Interviewer: The target is glutaredoxin 2 from Thermotogae: MKAFYFKNKSCSVCKAFFPKFLEICYEYNIPYEIVEVTENQEKSAQLLVFTVPTIIFLDEEGKEVKRFAQYFGTNEIRNFLDRYFTILDQKSGRR

The starting nanobody is: QVQLQESGGGLVQAGGSLRLTCALSERIDYYTSMGWFRQPPGKEREFVASLSVSDGSTHYTDSVKGRFTISRDNAENTLYLQMNSLKTEDTAVYYCAAVRRSRGDPGYQELYWGQGTQVTVSS

Co-folded model of the target and the binder:
């Protein structure tokens, strides 16, 4: 799994949520990329991202499996990740 | 079930024009963003144009700026791509895509793809 965190320099909500996003990625061992939308307009447009903060999760094949934008908190993200990795563990039996 | 259906592709000579249509199964205001992508023969799918539903802002890949226009019709629940001054390099399968708000989780959004329409530009 890989995560994107879309932000810009003037976004106070992005600044406030960023440490929580990092904590979640560390807890679940998820590699991540930070995208500054004002400096990466083509990449943001390629993923249809027009608001910040936005979080996109990709699976191991690079397919988008979840995105969060506008009204979200850590609970919604953790609930998704817990379910995702539970299903993945049932399929693989590895850890 | 969200469905996106492209139409309007075909064969056209270089310098010609086509208008692609993407019919949305739901009202446009259920979506946050929409876009057009294309897959040239033997290549990966690439970005063409996008549109924000909330403020109407648009973005284009450099190779289509000034030639292609993304637009919408809210009453018809339809996304358009007007393609002018077509070049052989524009030959591809064109896909529409849309990001929809989830019915259940207020912060969750989902990305949907159409089935594609072939555009062939002959020299």

Designer: All structures and outcomes here are computed predictions, with no experimental confirmation.

Interviewer: Numbering sequentially along each chain, what does p.Gln109His do in the binder's CDR3?

Designer: Predicted binding is about the same, so the starting design remains the incumbent. Like glutamine, histidine lies against target Arg67 and Ala69 and shares a backbone hydrogen bond with Arg67. That bond needs no particular side chain, which may explain the tolerance.

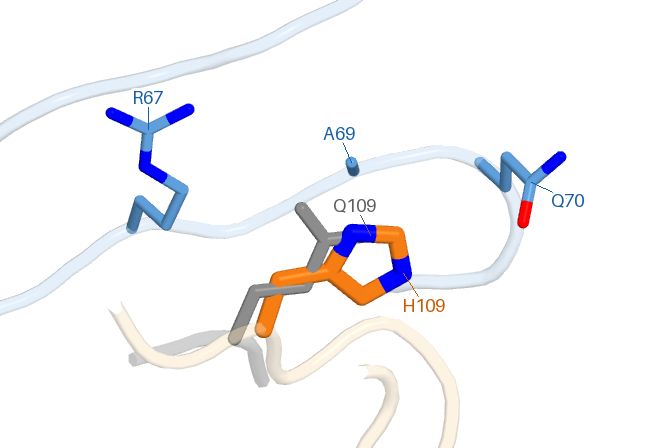
Binder p.Gln109His beside target Arg67, Ala69 and Gln70, with the old side chain gray, the new one orange and target residues blue. Here and below, any dashes link polar atoms that lie close in one sampled model; the text counts only contacts that most of the models share.

Interviewer: What about p.Leu51His + p.Ser52Gly + p.Gly107Ser + p.Tyr108Leu, across CDR2 and CDR3?

Designer: Predicted binding hardly changes, and the incumbent stays. Binder position 51 still only grazes target Phe50, while position 52 loses most of its contact with that ring. Ser107 keeps hydrogen bonds to target Ala69 and Tyr71 and adds packing against Tyr71 and Phe72. Position 108 trades target Lys66 for Phe68. Gains and losses may cancel.

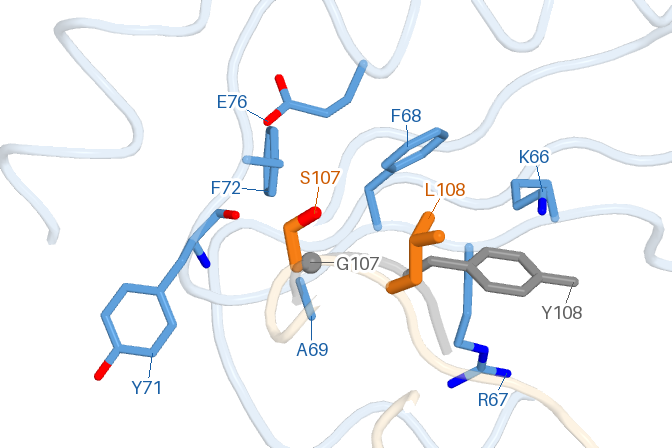
Binder p.Gly107Ser + p.Tyr108Leu near target Lys66, Phe68, Ala69, Tyr71 and Phe72.

Interviewer: How does p.Ser52Tyr fare in CDR2?

Designer: It is predicted to bind more weakly and is set aside. Serine rests against target Phe50, whereas the tyrosine variant cannot be placed reliably. A bulky ring may not fit there, though no dependable contacts confirm that.

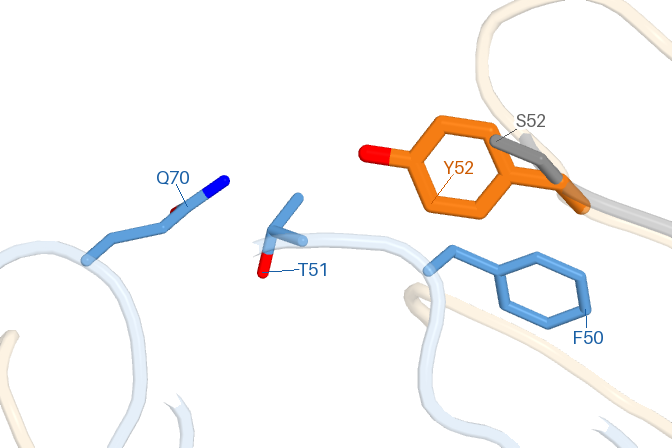
Binder p.Ser52Tyr with target Phe50, Thr51 and Gln70.

Interviewer: And p.Tyr108Val in CDR3?

Designer: This variant is predicted to bind far more tightly and becomes the incumbent. Tyrosine meets target Lys66, while valine touches both Lys66 and Phe68. A compact, branched hydrophobic group seems to suit this surface. Leucine also reaches Phe68 without a net gain, but its accompanying replacements cloud the comparison.

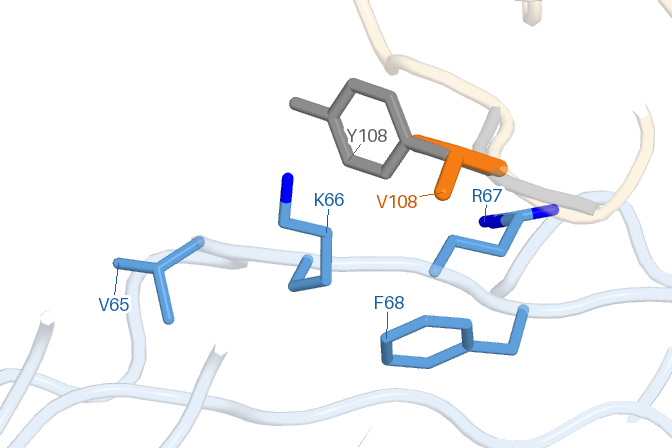
Binder p.Tyr108Val alongside target Val65, Lys66, Arg67 and Phe68.

Interviewer: What happens with p.Ser50Pro + p.Ala97Arg + p.Gly107Ser + p.Val108Ala, in CDR2 and CDR3?

Designer: It is predicted to bind far more weakly, so the Val108 incumbent holds. No reliable arrangement emerges. Proline could distort the strand facing target Phe50, arginine brings bulk and charge near target Leu48, and alanine offers less surface to target Phe68. No replacement can be singled out.

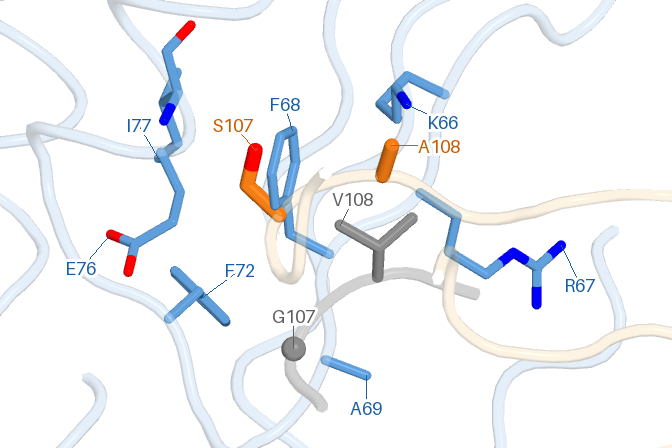
Binder p.Gly107Ser + p.Val108Ala, overlaid on the earlier design's pose, near target Lys66, Phe68, Ala69 and Phe72.

Interviewer: What does p.Pro106Leu do in CDR3?

Designer: The variant is predicted to bind more weakly and is dropped. Proline only brushes target Ala69 and Tyr71, while leucine settles against Tyr71. The added contact does not explain the loss; perhaps proline's rigid ring helps shape the loop.

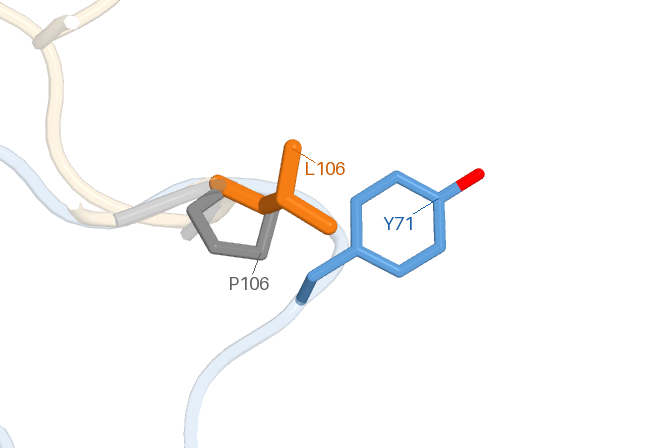
Binder p.Pro106Leu next to target Tyr71.

Interviewer: How about p.Gln109Met, further along that loop?

Designer: It is predicted to bind more weakly, so glutamine stays. Methionine preserves the contacts with target Arg67 and Ala69 and reaches Gln70. Binder Arg101 gains a hydrogen bond to that same Gln70 and binder Ser33 gains packing against target Leu48, but binder Phe37 loses target Gln46. These mixed changes give no clear cause.

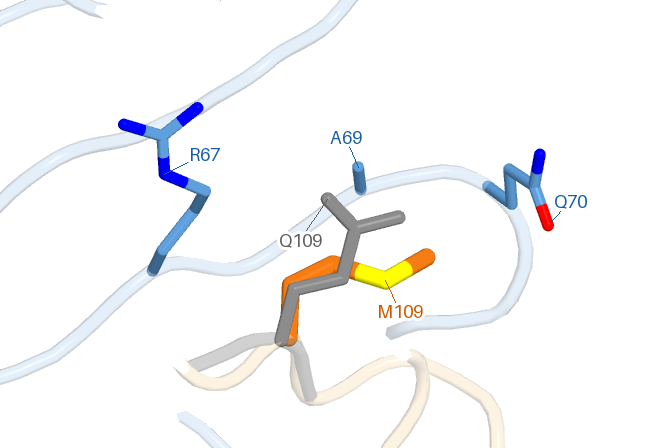
Binder p.Gln109Met with target Arg67, Ala69 and Gln70.

Interviewer: And p.Pro106Ala, also in CDR3?

Designer: With alanine, the nanobody is predicted to bind more weakly, and proline is retained. Alanine makes fuller contact with target Tyr71, as leucine does. Since a small and a large replacement both lose, proline's backbone constraint probably matters more than that contact.

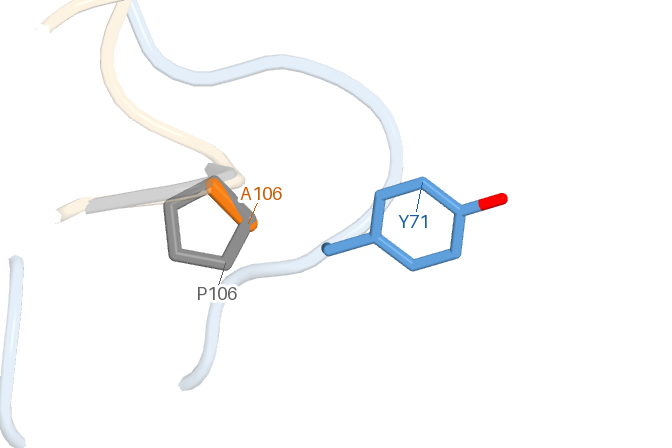
Binder p.Pro106Ala beside target Tyr71.

Interviewer: What comes of p.Ser33Ala + p.Ser50Asp + p.Asp105Ala + p.Gly107Leu, spanning all three CDRs?

Designer: That combination is predicted to bind far more weakly and is discarded. Its placement is uncertain. In the incumbent, Ser33 hydrogen-bonds to the backbone of target Leu48, both serines touch target Phe50, and Asp105 has no steady partner. Charge beside Phe50 could be costly, as could bulk where binder Gly107 pairs with the target backbone.

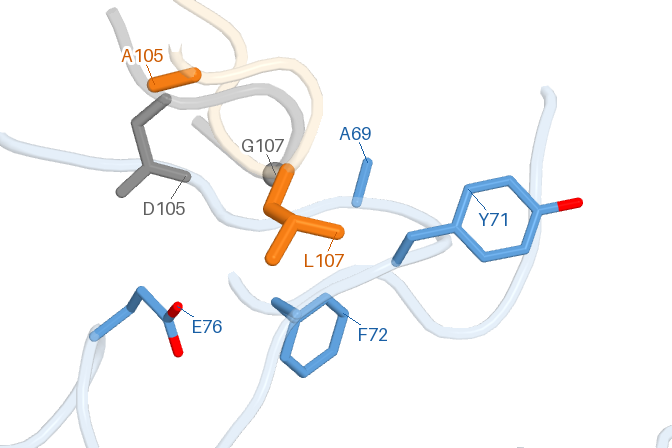
Binder p.Asp105Ala + p.Gly107Leu with target Ala69, Tyr71, Phe72 and Glu76.

Interviewer: What about p.Ser33Val in CDR1?

Designer: It is predicted to bind more tightly and takes over as the incumbent. Valine gives up serine's hydrogen bond but nestles against target Leu48 and Phe50, suggesting that this hydrophobic patch prefers a nonpolar partner. Elsewhere, binder framework residues Arg45 and Phe47 gain backbone hydrogen bonds to target Gln46, and Val108 reaches target Glu76. Binder Ser52 loses target Phe50, and binder Val99 loses target Leu48.

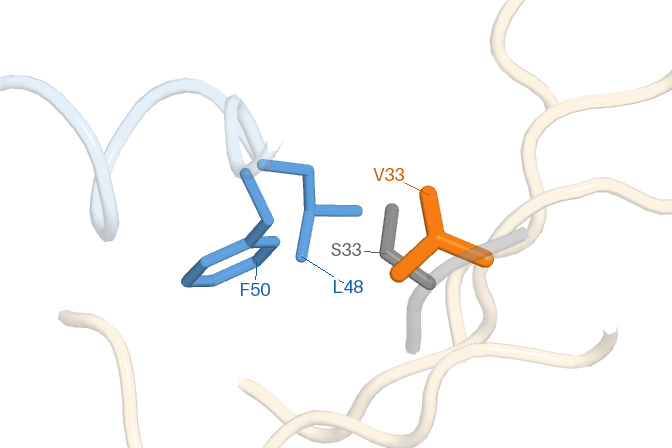
Binder p.Ser33Val beside target Leu48 and Phe50.

Interviewer: How does p.Val33Leu + p.Ser50Asn + p.His59Arg + p.Leu111Tyr compare, across the three CDRs?

Designer: This variant is predicted to bind far more weakly, leaving the incumbent in place. Beforehand, binder positions 33, 50 and 59 all meet target Phe50, and Leu111 meets target Glu64. Afterward, there is no trustworthy pose. Every replacement is larger, so crowding is plausible, but their effects cannot be separated.

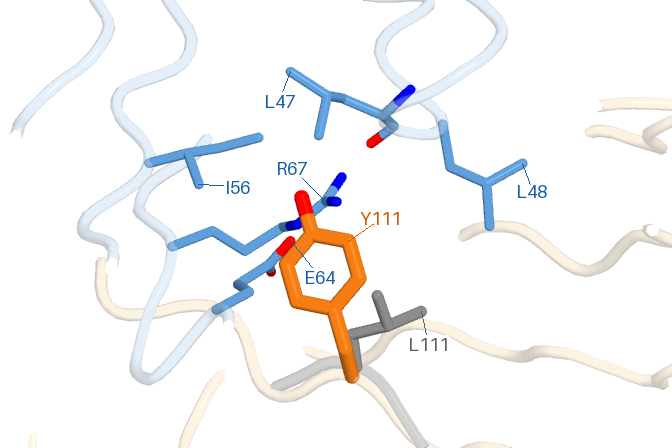
Binder p.Leu111Tyr, overlaid on the earlier design's pose, near target Leu48, Glu64 and Arg67.

Interviewer: What does p.Gln109Met do in CDR3 with Val33 present?

Designer: Here it is predicted to bind far more weakly and is not kept. Methionine retains the contacts with target Arg67 and adds Ala69 and Gln70. Binder Val99 regains target Leu48, and binder Arg101 bonds to Gln70. Target Glu76 loses its contact with binder Val108, but also its unfavorable closeness to binder Asp105. The contacts do not account for so large a drop.

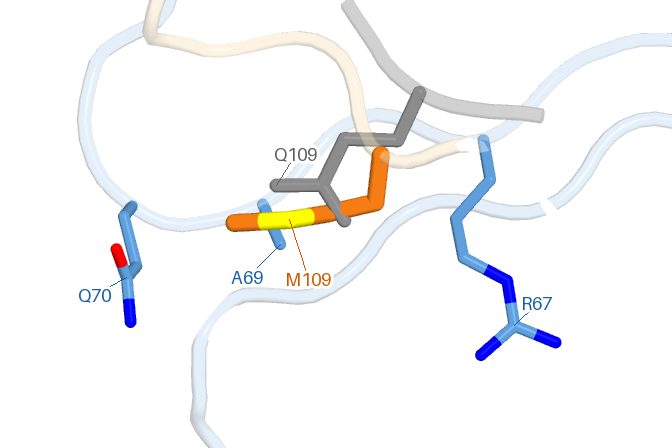
Binder p.Gln109Met near target Arg67, Ala69 and Gln70.

Interviewer: And p.Tyr30Ser + p.Thr32Ser + p.Ala97Ser + p.Asp105Asn, in CDR1 and CDR3?

Designer: The variant is predicted to bind more tightly, and all four replacements enter the incumbent. Positions 30 and 32 have no stable target contact either way, and 97 still just skims target Leu48. Binder Asp105 puts a negative charge near target Glu76, whereas neutral asparagine touches that glutamate and hydrogen-bonds to it. Relieved repulsion is a likely contributor, although this variant does not isolate it.

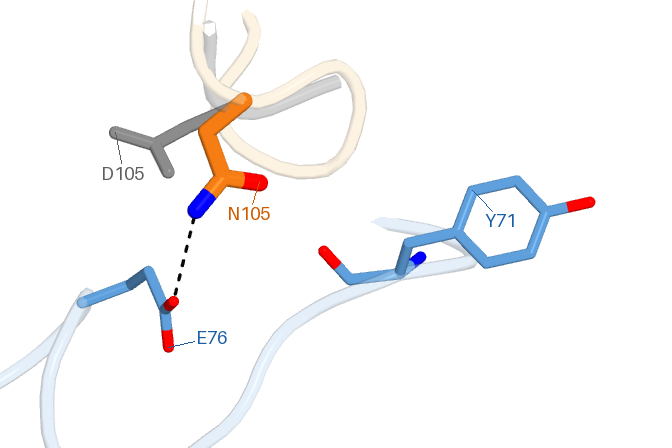
Binder p.Asp105Asn with target Tyr71 and Glu76.

Interviewer: What happens with p.Ser50Thr + p.His59Tyr + p.Ser97Ala + p.Val108Pro, in CDR2 and CDR3?

Designer: It is predicted to bind far more weakly, so the incumbent stands. Thr50 adds target Ala45 and Leu48, Tyr59 leaves target Phe50 for Gln41 and Ala45, and Pro108 keeps target Phe68 but swaps Glu76 for Lys66. Binder Ser52 regains Phe50, yet binder Phe47 loses Leu48 and Phe50 while gaining target Glu42. Binder Asp62 also nears that like-charged glutamate, and Asn105 loses its hydrogen bond. The cost may lie in this broad rearrangement.

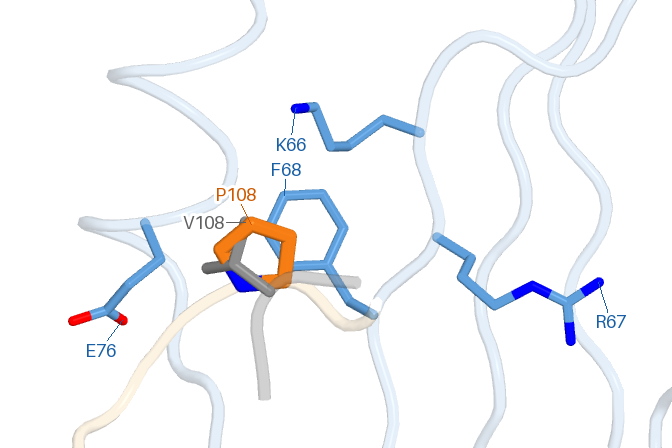
Binder p.Val108Pro among target Lys66, Arg67, Phe68 and Glu76.

Interviewer: How about p.Val99Asp + p.Gly107Tyr + p.Val108Trp + p.Glu110Gln, all in CDR3?

Designer: This set is predicted to bind far more weakly and is left behind. The variant finds no dependable position. In the incumbent, Val99 touches target Arg67, Gly107 bonds to the target backbone, Val108 meets target Phe68 and Glu76, and Glu110 makes only glancing contact. Two large aromatics could disrupt that close fit, though the other replacements may contribute.

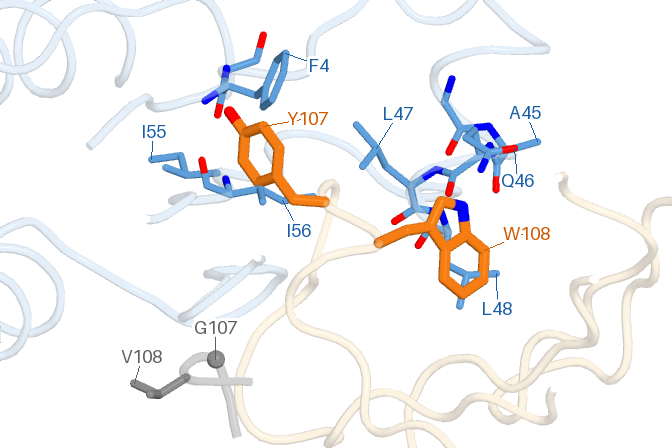
Binder p.Gly107Tyr + p.Val108Trp, overlaid on the earlier design's pose, with target residues including Ala45, Gln46, Leu47 and Leu48.

Interviewer: What does p.Asn105Asp do alone in CDR3?

Designer: The reversal is predicted to bind more weakly, so asparagine stays. The hydrogen bond and packing with target Glu76 give way to two neighboring negative charges. This isolates position 105 and supports its part in the earlier gain.

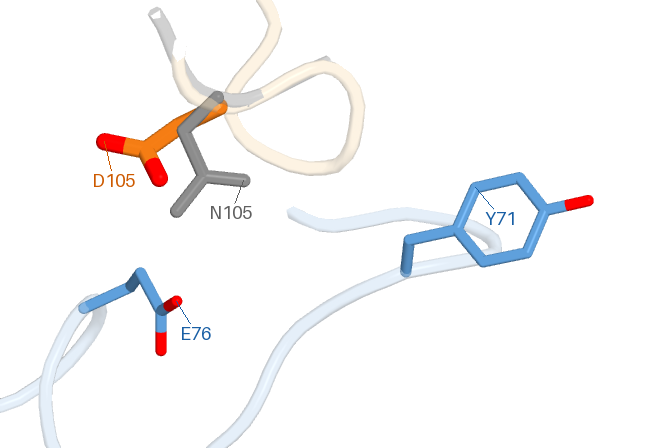
Binder p.Asn105Asp beside target Tyr71 and Glu76.

Interviewer: And p.Val99Ser in the same loop?

Designer: With serine, the nanobody is predicted to bind far more weakly, and the incumbent is unchanged. Valine lies against target Arg67, while the variant has no reliable pose. Nonpolar bulk may be needed to cover arginine's hydrocarbon stem or to support the loop.

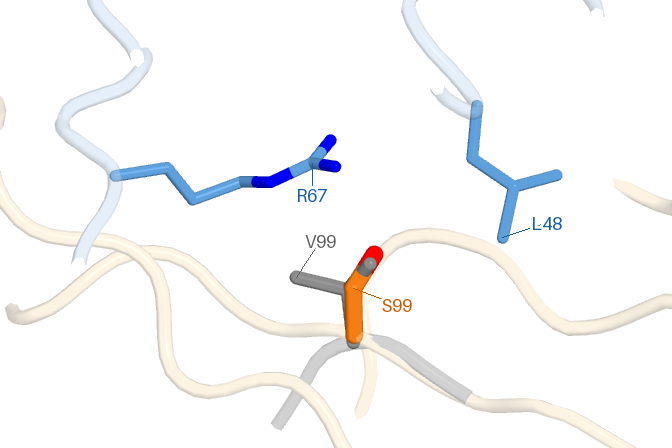
Binder p.Val99Ser, overlaid on the earlier design's pose, near target Leu48 and Arg67.

Interviewer: Which design is best overall?

Designer: The one carrying p.Tyr30Ser + p.Thr32Ser + p.Ser33Val + p.Ala97Ser + p.Asp105Asn + p.Tyr108Val. It is predicted to bind far more tightly than the start, with a confidently modelled interface: QVQLQESGGGLVQAGGSLRLTCALSERIDSYSVMGWFRQPPGKEREFVASLSVSDGSTHYTDSVKGRFTISRDNAENTLYLQMNSLKTEDTAVYYCSAVRRSRGNPGVQELYWGQGTQVTVSS

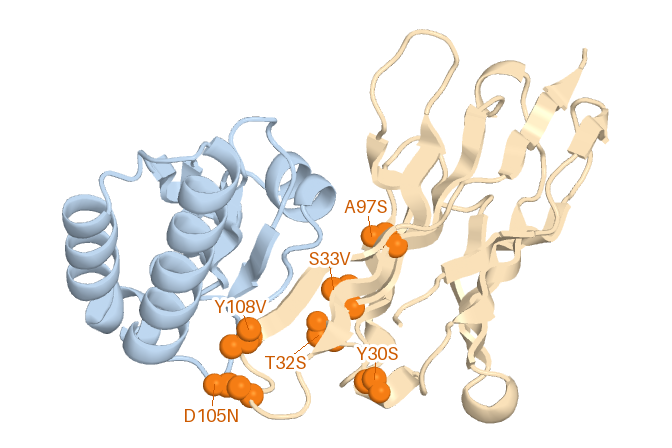
The final complex, with the target pale blue, the binder pale orange and side chains that differ from the start as orange spheres.

Interviewer: What does this target want from a binder?

Designer: The predictions favor covering two areas. Around target Leu48 and Phe50, they favor a compact hydrophobic residue at binder position 33, accompanied by framework aromatics Phe37 and Phe47, small Ser50 and His59. The backbones of binder Arg45 and Phe47 hold target Gln46.

Along target Arg67 to Tyr71, they favor backbone pairing through binder Gly107 and Gln109, with histidine tolerated at 109 in the starting design. Around that pairing, they prefer proline at 106, valines at 99 and 108, and neutral asparagine at 105 facing target Glu76, while binder Leu111 rests against target Glu64.

They disfavor negative charge at 105, serine at 99, methionine at 109, tyrosine at 52, and leucine or alanine at 106. Bulky residues at 107 and 108 or around target Phe50 also look risky, though that evidence comes mostly from combined replacements. Extra contacts alone do not ensure tighter predicted binding.